The surface this nanobody covers on UPF0235 protein CK551_01920, from Planctomycetota, combines a helix near the target's C-terminus, its N-terminal segment and a neighbouring loop.

Target sequence: MPKIALHPDGLVLSIRVQPGARKNSIHGVHDGALKVSVQAAPEDGKANDAIMELLKKSLSIKRNQIEMLSGQTSRNKKILIRELKLEELAQKIHTLI

Starting nanobody: DVQLVESGGGLVQAGGSLGLSCAASGTISSINIMGWYRQAPGKQREMVATSTSSGTTNYADSAKGRFTISRDNAKNTVYLQMNSLKPEDTAVYYCNYLSFDSRGYLVAYWGQGTQVTVSS

The two are predicted to dock like this:
Amino acid sequence: MPKIALHPDGLVLSIRVQPGARKNSIHGVHDGALKVSVQAAPEDGKANDAIMELLKKSLSIKRNQIEMLSGQTSRNKKILIRELKLEELAQKIHTLI
Amino acid sequence: DVQLVESGGGLVQAGGSLGLSCAASGTISSINIMGWYRQAPGKQREMVATSTSSGTTNYADSAKGRFTISRDNAKNTVYLQMNSLKPEDTAVYYCNYLSFDSRGYLVAYWGQGTQVTVSS
């Protein structure tokens, strides 16, 4: 099951990225992190952009609600979600996985 | 631990109505999500409707306009009013309770399910 952490500015998701995949998708959980596949190459600025767009669309939230806190060059990334209640983020994630 | 008790399933004619109920007991968190999922034979389990403890609802497209989720937080009970039922609504309906453990991990509990059968 996914882990959601509290942050002064919102909620934190951990993600584990599989770059170079056939499609962009959210497809499971590994050790509390959402498993995310993107077509873009690893550690490329295009991969990070694709991840942020996928999260925006999958969670039905605005792009300015999403910030990459860490892992810009890592497959293990921490993502800040602003302006969303804990139970609302959980509701959205549970539907996706 | 959380225990879920579903009720209200049964046989109903197409166009009819049916109300489902699910009571949660045990270690209940003030922050939780309760809802209804269903599984027809040979199909994957799918979300029907969910409600957060703060009142945010979510409906599957197939349920919008026909089904209404509500909850009574004092009784830790969630309800699903199903109107204009169709044969394709035939499934086992499962209650779901979702909360967080002390580490921030989501924890899910499921009821045993209640059969809903809609005859043509």
């Amino acid at each position: 099951m996914p882990k959601i952490a509290l942050h002064p500015d919102g909620l934190v998701l951990s993600i584990r990225v599989q770059p170079g995949a056939r499609k962009n998708s959210i497809h499971g959980v590994h050790d509390g992190a959402l498993k995310v596949s993107v077509q873009a190459a690893p550690e490329d600025g295009k991969a990070n952009d694709a991840i942020m767009e996928l999260l925006k669309k999958s969670l039905s939230i605005k792009r300015n609600q999403i910030e990459m806190l860490s892992g810009q060059t890592s497959r293990n990334k921490k993502i800040l979600i602003r302006e969303l209640k804990l139970e609302e983020l959980a509701q959205k994630i549970h539907t996706l996985i | 631990d959380v225990q879920l008790v579903e009720s209200g399933g049964g046989l109903v004619q197409a166009g009819g109505s049916l109300g489902l109920s699910c009571a949660a007991s045990g270690t209940i968190s003030s922050i939780n999500i309760m809802g209804w999922y269903r599984q027809a034979p040979g199909k994957q389990r799918e979300m029907v409707a969910t409600s957060t403890s703060s009142g945010t609802t979510n409906y599957a497209d197939s349920a919008k306009g026909r089904f209404t989720i509500s909850r009574d937080n004092a009784k830790n009970t969630v309800y699903l009013q199903m109107n204009s039922l169709k044969p394709e609504d035939t499934a086992v309906y499962y209650c779901n309770y979702l909360s967080f453990d002390s580490r921030g991990y989501l924890v899910a509990y499921w009821g045993q399910g209640t059969q809903v059968t809609v005859s043509s």

All structures and binding outcomes here are computed; none is measured. Numbering runs sequentially along each chain, without an antibody scheme. Each mutant is made from and compared with the working design, the best so far, and every change is in the nanobody.

## Two helix contacts

Ile33 rests against target Glu87 and Gln91, while Thr56 hydrogen-bonds to target Glu88 and Gln91. What does p.Ile33Ser + p.Thr56Val do? The mutant is predicted to bind far more weakly and cannot be placed reliably. Losing either the hydrophobic bulk or the threonine hydroxyl could be responsible.

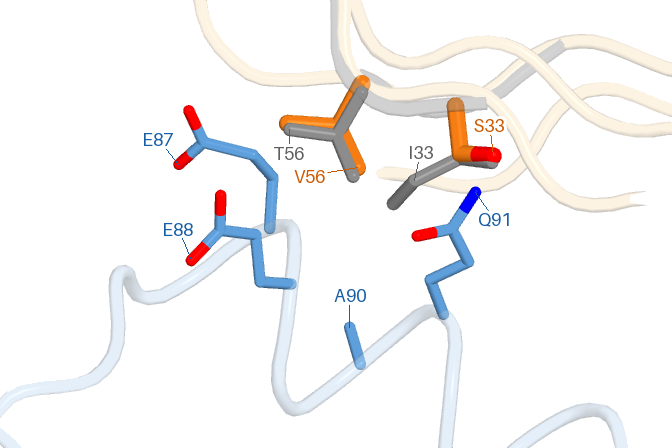
p.Ile33Ser + p.Thr56Val laid onto the earlier pose, with old side chains gray, new ones orange, and target Glu87, Glu88, Ala90 and Gln91 blue. Dashes in these pictures mark polar contacts in a single prediction; the text follows the consensus of the predictions, so the two can differ.

## Isoleucine and glycine

Thr52 also meets target Glu87 and Gln91; Leu106 contacts target Met1, Pro2 and Ala90, with a backbone hydrogen bond to that proline. How does p.Thr52Ile + p.Leu106Gly fare? Predicted binding is much weaker, with no dependable pose. Crowding at 52 and lost packing at 106 are both plausible.

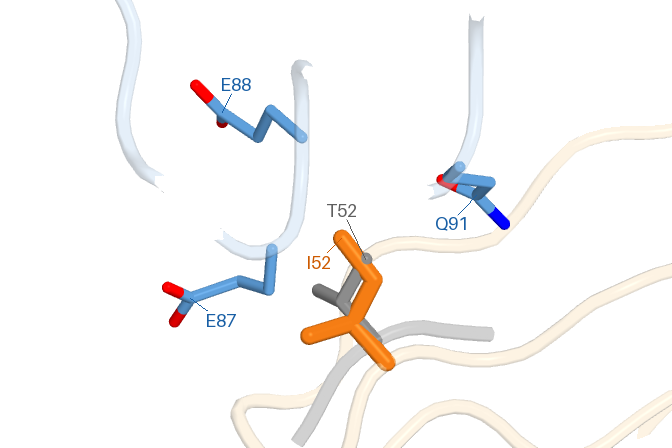
p.Thr52Ile beside target Glu87, Glu88 and Gln91.

## Threonine at 105

Tyr105, in CDR3, lies against target Lys3 and Gly32. What follows from p.Tyr105Thr? This mutant is predicted to bind more weakly. Threonine touches target Met1 instead, probably lacking the reach of the ring.

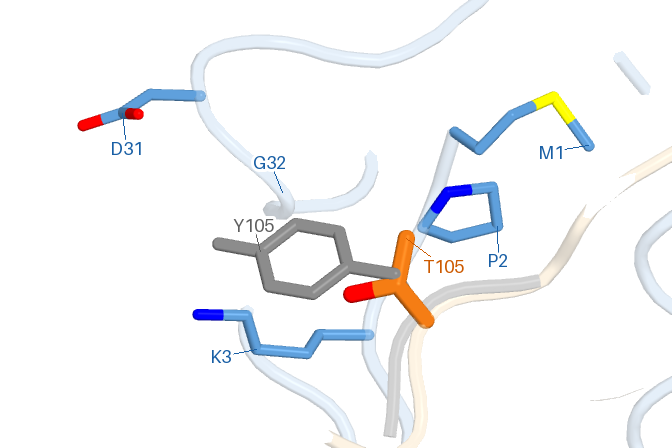
p.Tyr105Thr with target Met1, Pro2, Lys3, Asp31 and Gly32.

## Threonine at 106

Leu106 bridges the target's N-terminus and Ala90 on its helix. What happens with p.Leu106Thr? The nanobody is predicted to bind far more weakly, and its placement becomes uncertain. A short, polar side chain likely cannot fill this hydrophobic space.

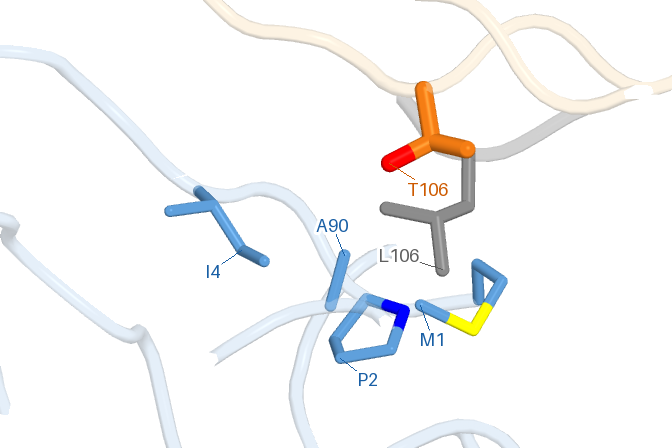
p.Leu106Thr among target Met1, Pro2, Ile4 and Ala90.

## Histidine at 52

Thr52, in CDR2, sits against target Glu87 and Gln91. How does p.Thr52His compare? Much weaker binding is predicted, without a trustworthy pose. The ring may be too bulky this close to the helix.

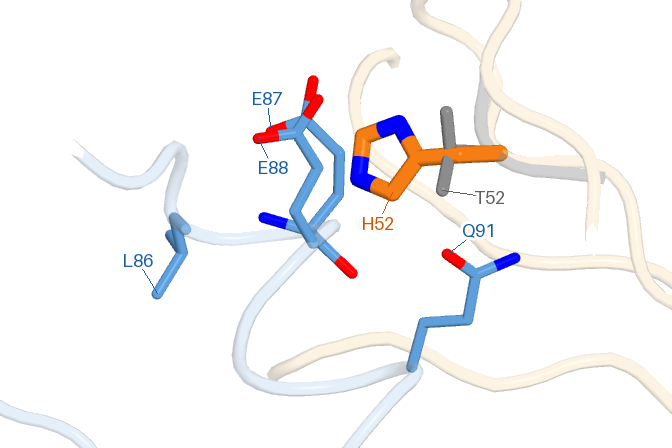
p.Thr52His laid onto the earlier pose, near target Leu86, Glu87, Glu88 and Gln91.

## Two aromatic swaps

Phe100 nestles among target Ile4, Leu86 and Ala90, and Tyr105 covers target Lys3 and Gly32. What comes of p.Phe100Tyr + p.Tyr105Trp? The mutant is predicted to bind far more weakly, and no reliable complex emerges. A hydroxyl may be costly in that hydrophobic patch, or tryptophan may not fit.

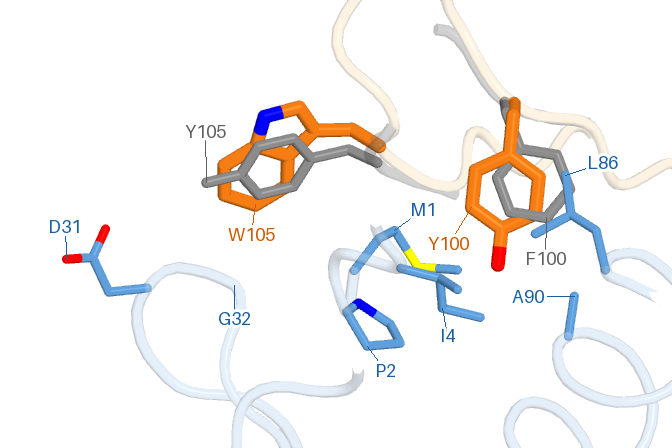
p.Phe100Tyr + p.Tyr105Trp with target residues including Ile4, Gly32, Leu86 and Ala90.

## Isoleucine at 58

Asn58 only grazes target Gln91 and Thr95. What is the effect of p.Asn58Ile? The mutant is predicted to bind more tightly and becomes the working design. Ile58 settles against target Gln91, plausibly giving the carbon portion of that side chain a nonpolar partner.

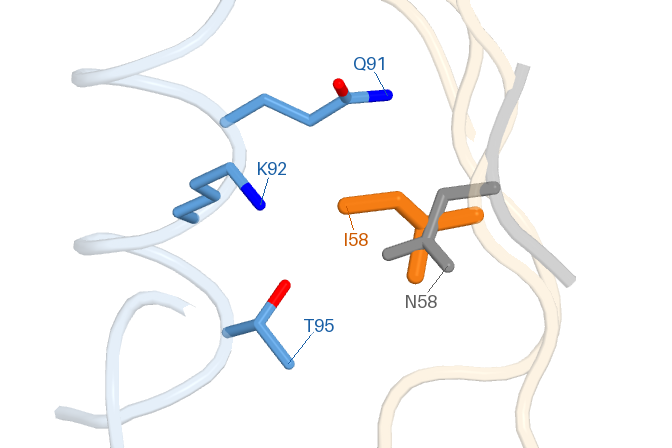
p.Asn58Ile beside target Gln91, Lys92 and Thr95.

## Two hydrophobic swaps

Phe100 now contacts target Leu86 and Ala90, while Val107 has no consistent target partner. Where does p.Phe100Leu + p.Val107Ile land? Predicted binding is about the same, and neither change is kept. Leu100 touches target Ile4 and Leu86, and Ile107 stays unengaged. Asn96 gains a hydrogen bond to target His94, while Tyr105 leaves target Gly32. Position 100 may need hydrophobic bulk more than aromaticity.

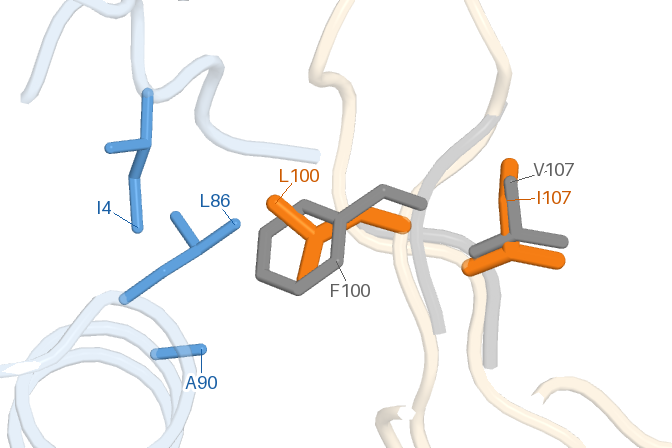
p.Phe100Leu + p.Val107Ile with target Ile4, Leu86 and Ala90.

## Lysine and alanine

Ser51 brushes target Gln91, and Leu98 leans on target His94. What does p.Ser51Lys + p.Leu98Ala bring? The prediction is weaker binding. Lys51 remains marginal, Ala98 scarcely reaches the histidine, and Tyr37 loses its packing and hydrogen bond there, although Asn96 gains both. Ile33 trades target Glu87 for Ala90. Poorer packing around the histidine is a likely cost, but the lysine could contribute.

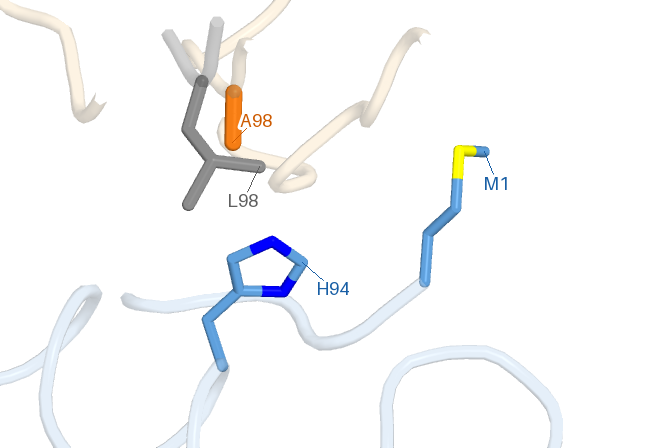
p.Leu98Ala near target Met1 and His94.

## Asparagine and tyrosine

Ile31 lies on target Glu87, while Arg103 skims target Lys3. How about p.Ile31Asn + p.Arg103Tyr? This mutant is predicted to bind more weakly. Asn31 hardly meets the glutamate, Tyr103 still only skims the lysine, and Leu106 loses a contact with target Ile4. Reduced packing may explain the result, though neither change is isolated.

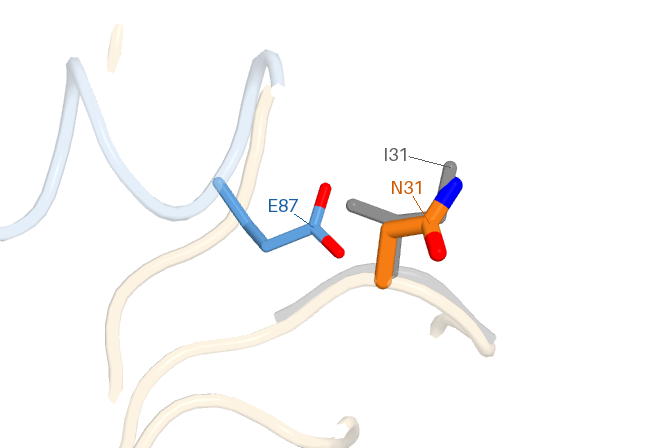
p.Ile31Asn next to target Glu87.

## Glutamine at 105

Tyr105 spans target Lys3 and Gly32. What does p.Tyr105Gln do? Predicted binding falls sharply. Gln105 makes only glancing contact with the target's first three residues. The backbone hydrogen bonds from Gly104 to target Ile4 and from Leu106 to target Pro2 disappear, although Asn96 gains a bond to target His94. The tyrosine ring may help hold CDR3 in register.

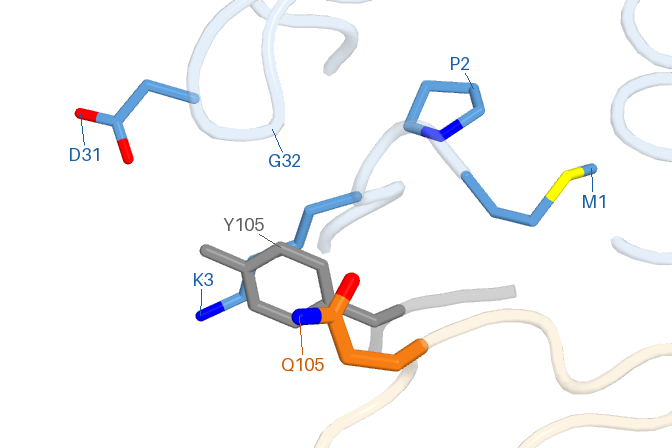
p.Tyr105Gln with target Met1, Pro2, Lys3, Asp31 and Gly32.

## Lysine at 33

Ile33, in CDR1, touches target Gln91 and the negatively charged Glu87. How does p.Ile33Lys fare? It is predicted to bind far more weakly, with no credible pose. Any charge attraction is probably outweighed by confining a long, charged side chain in the interface.

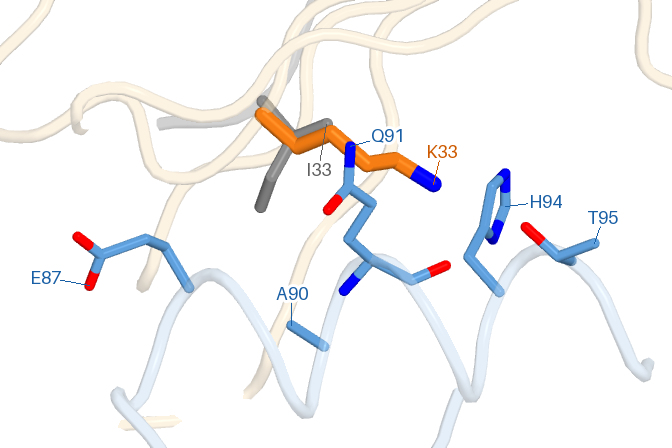
p.Ile33Lys laid onto the earlier pose, with target Glu87, Ala90, Gln91, His94 and Thr95.

## Phenylalanine at 52

With Thr52 tucked against target Glu87 and Gln91, what happens with p.Thr52Phe? The nanobody is predicted to bind more weakly. Phe52 keeps both partners and adds target Ala90, but the pose shifts. Despite new packing elsewhere, Ile31 and Ile33 lose target Glu87, and Ile33 also loses target Gln91. As with histidine, a ring seems too large for the original fit.

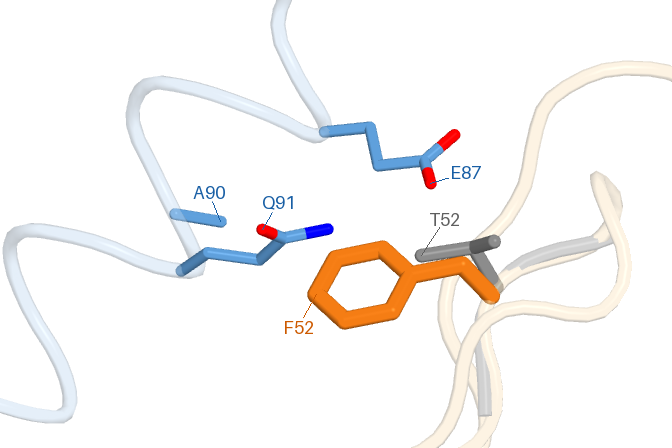
p.Thr52Phe with the old binder laid onto the new pose, beside target Glu87, Ala90 and Gln91.

## Tryptophan and alanine

Ser54 hydrogen-bonds to target Glu87, and Phe100 covers target Leu86 and Ala90. What results from p.Ser54Trp + p.Phe100Ala? Binding is predicted to be much weaker, and the pose is unresolved. Removing the serine hydroxyl, adding a large ring or emptying the hydrophobic patch could each matter.

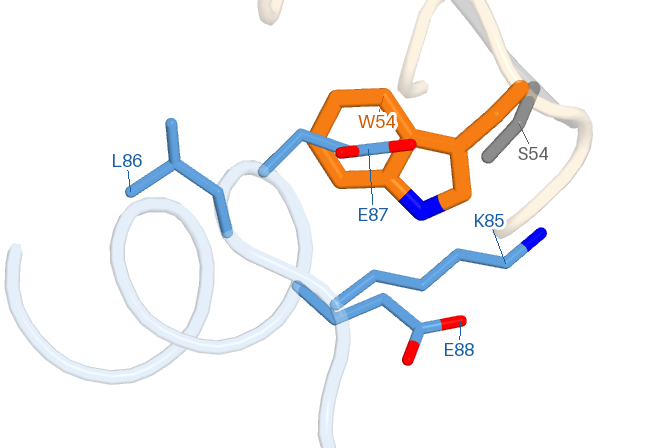
p.Ser54Trp laid onto the earlier pose, near target Lys85, Leu86, Glu87 and Glu88.

## Lysine at 58

Ile58 rests on target Gln91. How does p.Ile58Lys compare? The mutant is predicted to bind far more weakly. Lys58 contacts target Thr95 instead, Phe100 replaces Leu106 against target Ile4, and Asn96 bonds to target His94. Lost packing on the glutamine, perhaps with repulsion from target Lys92, could account for the drop.

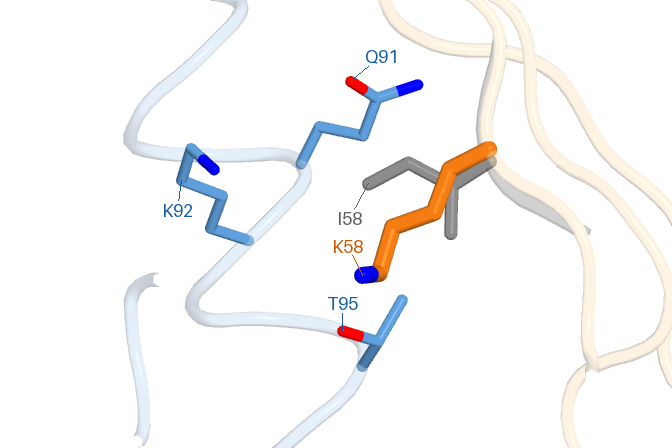
p.Ile58Lys beside target Gln91, Lys92 and Thr95.

## Valine and threonine

Ile33 contacts target Glu87 and Gln91, whereas Ser99 makes no lasting target contact. What does p.Ile33Val + p.Ser99Thr give? Tighter binding is predicted, so both changes join the working design. Val33 keeps the same partners and Thr99 still has none, but Leu98 gains target Ala90 and Phe100 gains target Ile4. Either change might let CDR3 settle closer.

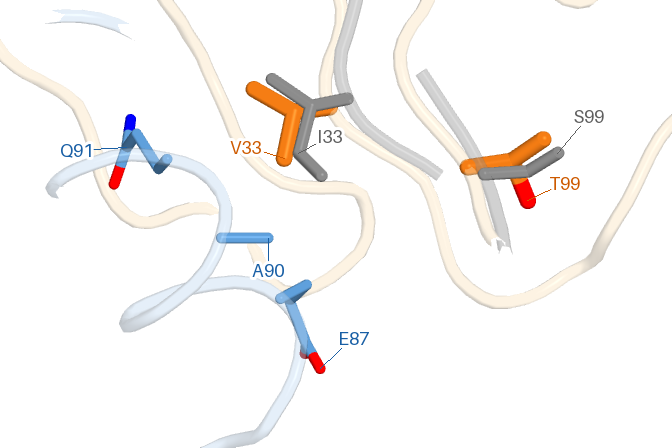
p.Ile33Val + p.Ser99Thr with target Glu87, Ala90 and Gln91.

## Isoleucine and asparagine

Val33 meets target Glu87 and Gln91, and Gly104 shares a backbone hydrogen bond with target Ile4. What follows from p.Val33Ile + p.Gly104Asn? This mutant is predicted to bind more weakly. Both positions keep their contacts, which leaves the loss unexplained.

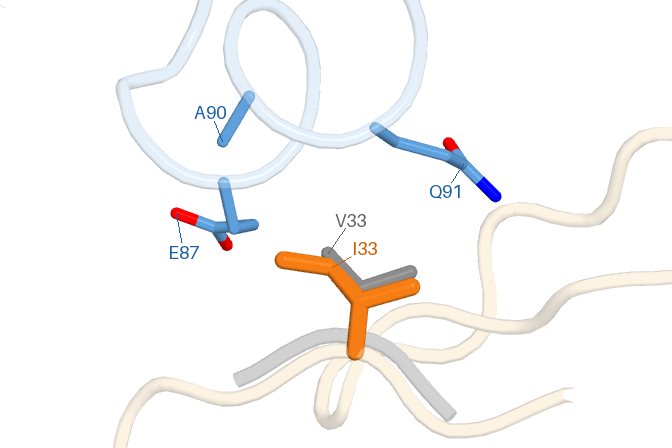
p.Val33Ile beside target Glu87, Ala90 and Gln91.

## What the target wants

The best design overall carries p.Ile33Val + p.Asn58Ile + p.Ser99Thr. It is predicted to bind far more tightly than the starting nanobody, with a confidently modelled interface.

Final nanobody: DVQLVESGGGLVQAGGSLGLSCAASGTISSINVMGWYRQAPGKQREMVATSTSSGTTIYADSAKGRFTISRDNAKNTVYLQMNSLKPEDTAVYYCNYLTFDSRGYLVAYWGQGTQVTVSS

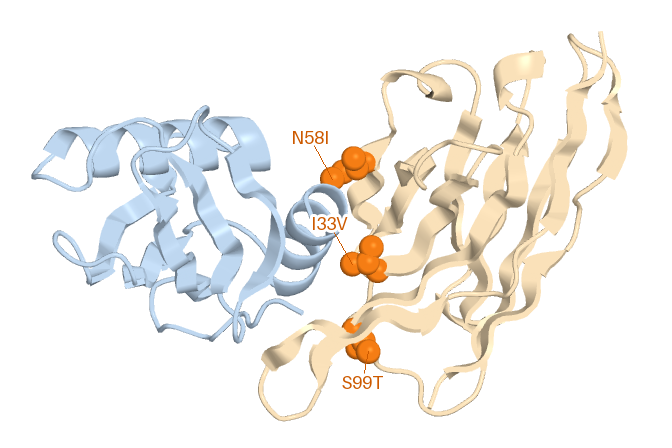
The final complex, with the target pale blue, the nanobody pale orange and side chains that differ from the start as orange spheres.

Along the target's helix, the predictions favor compact side chains. Nonpolar Ile31, Val33 and Ile58 cover target Glu87 and Gln91, small Thr52 fits alongside, and Thr50, Ser54 and Thr56 supply hydrogen bonds. Leu98, Tyr37 and Trp110 surround target His94. Val33 and Thr99 are supported only as a pair.

Toward the target's N-terminus, they favor sizeable hydrophobic residues at nanobody positions 100 and 106, tyrosine at 105, and intact backbone hydrogen bonds to target Pro2 and Ile4. They argue against lysine at 33 or 58, rings at 52, and trading Tyr105 or Leu106 for smaller polar residues.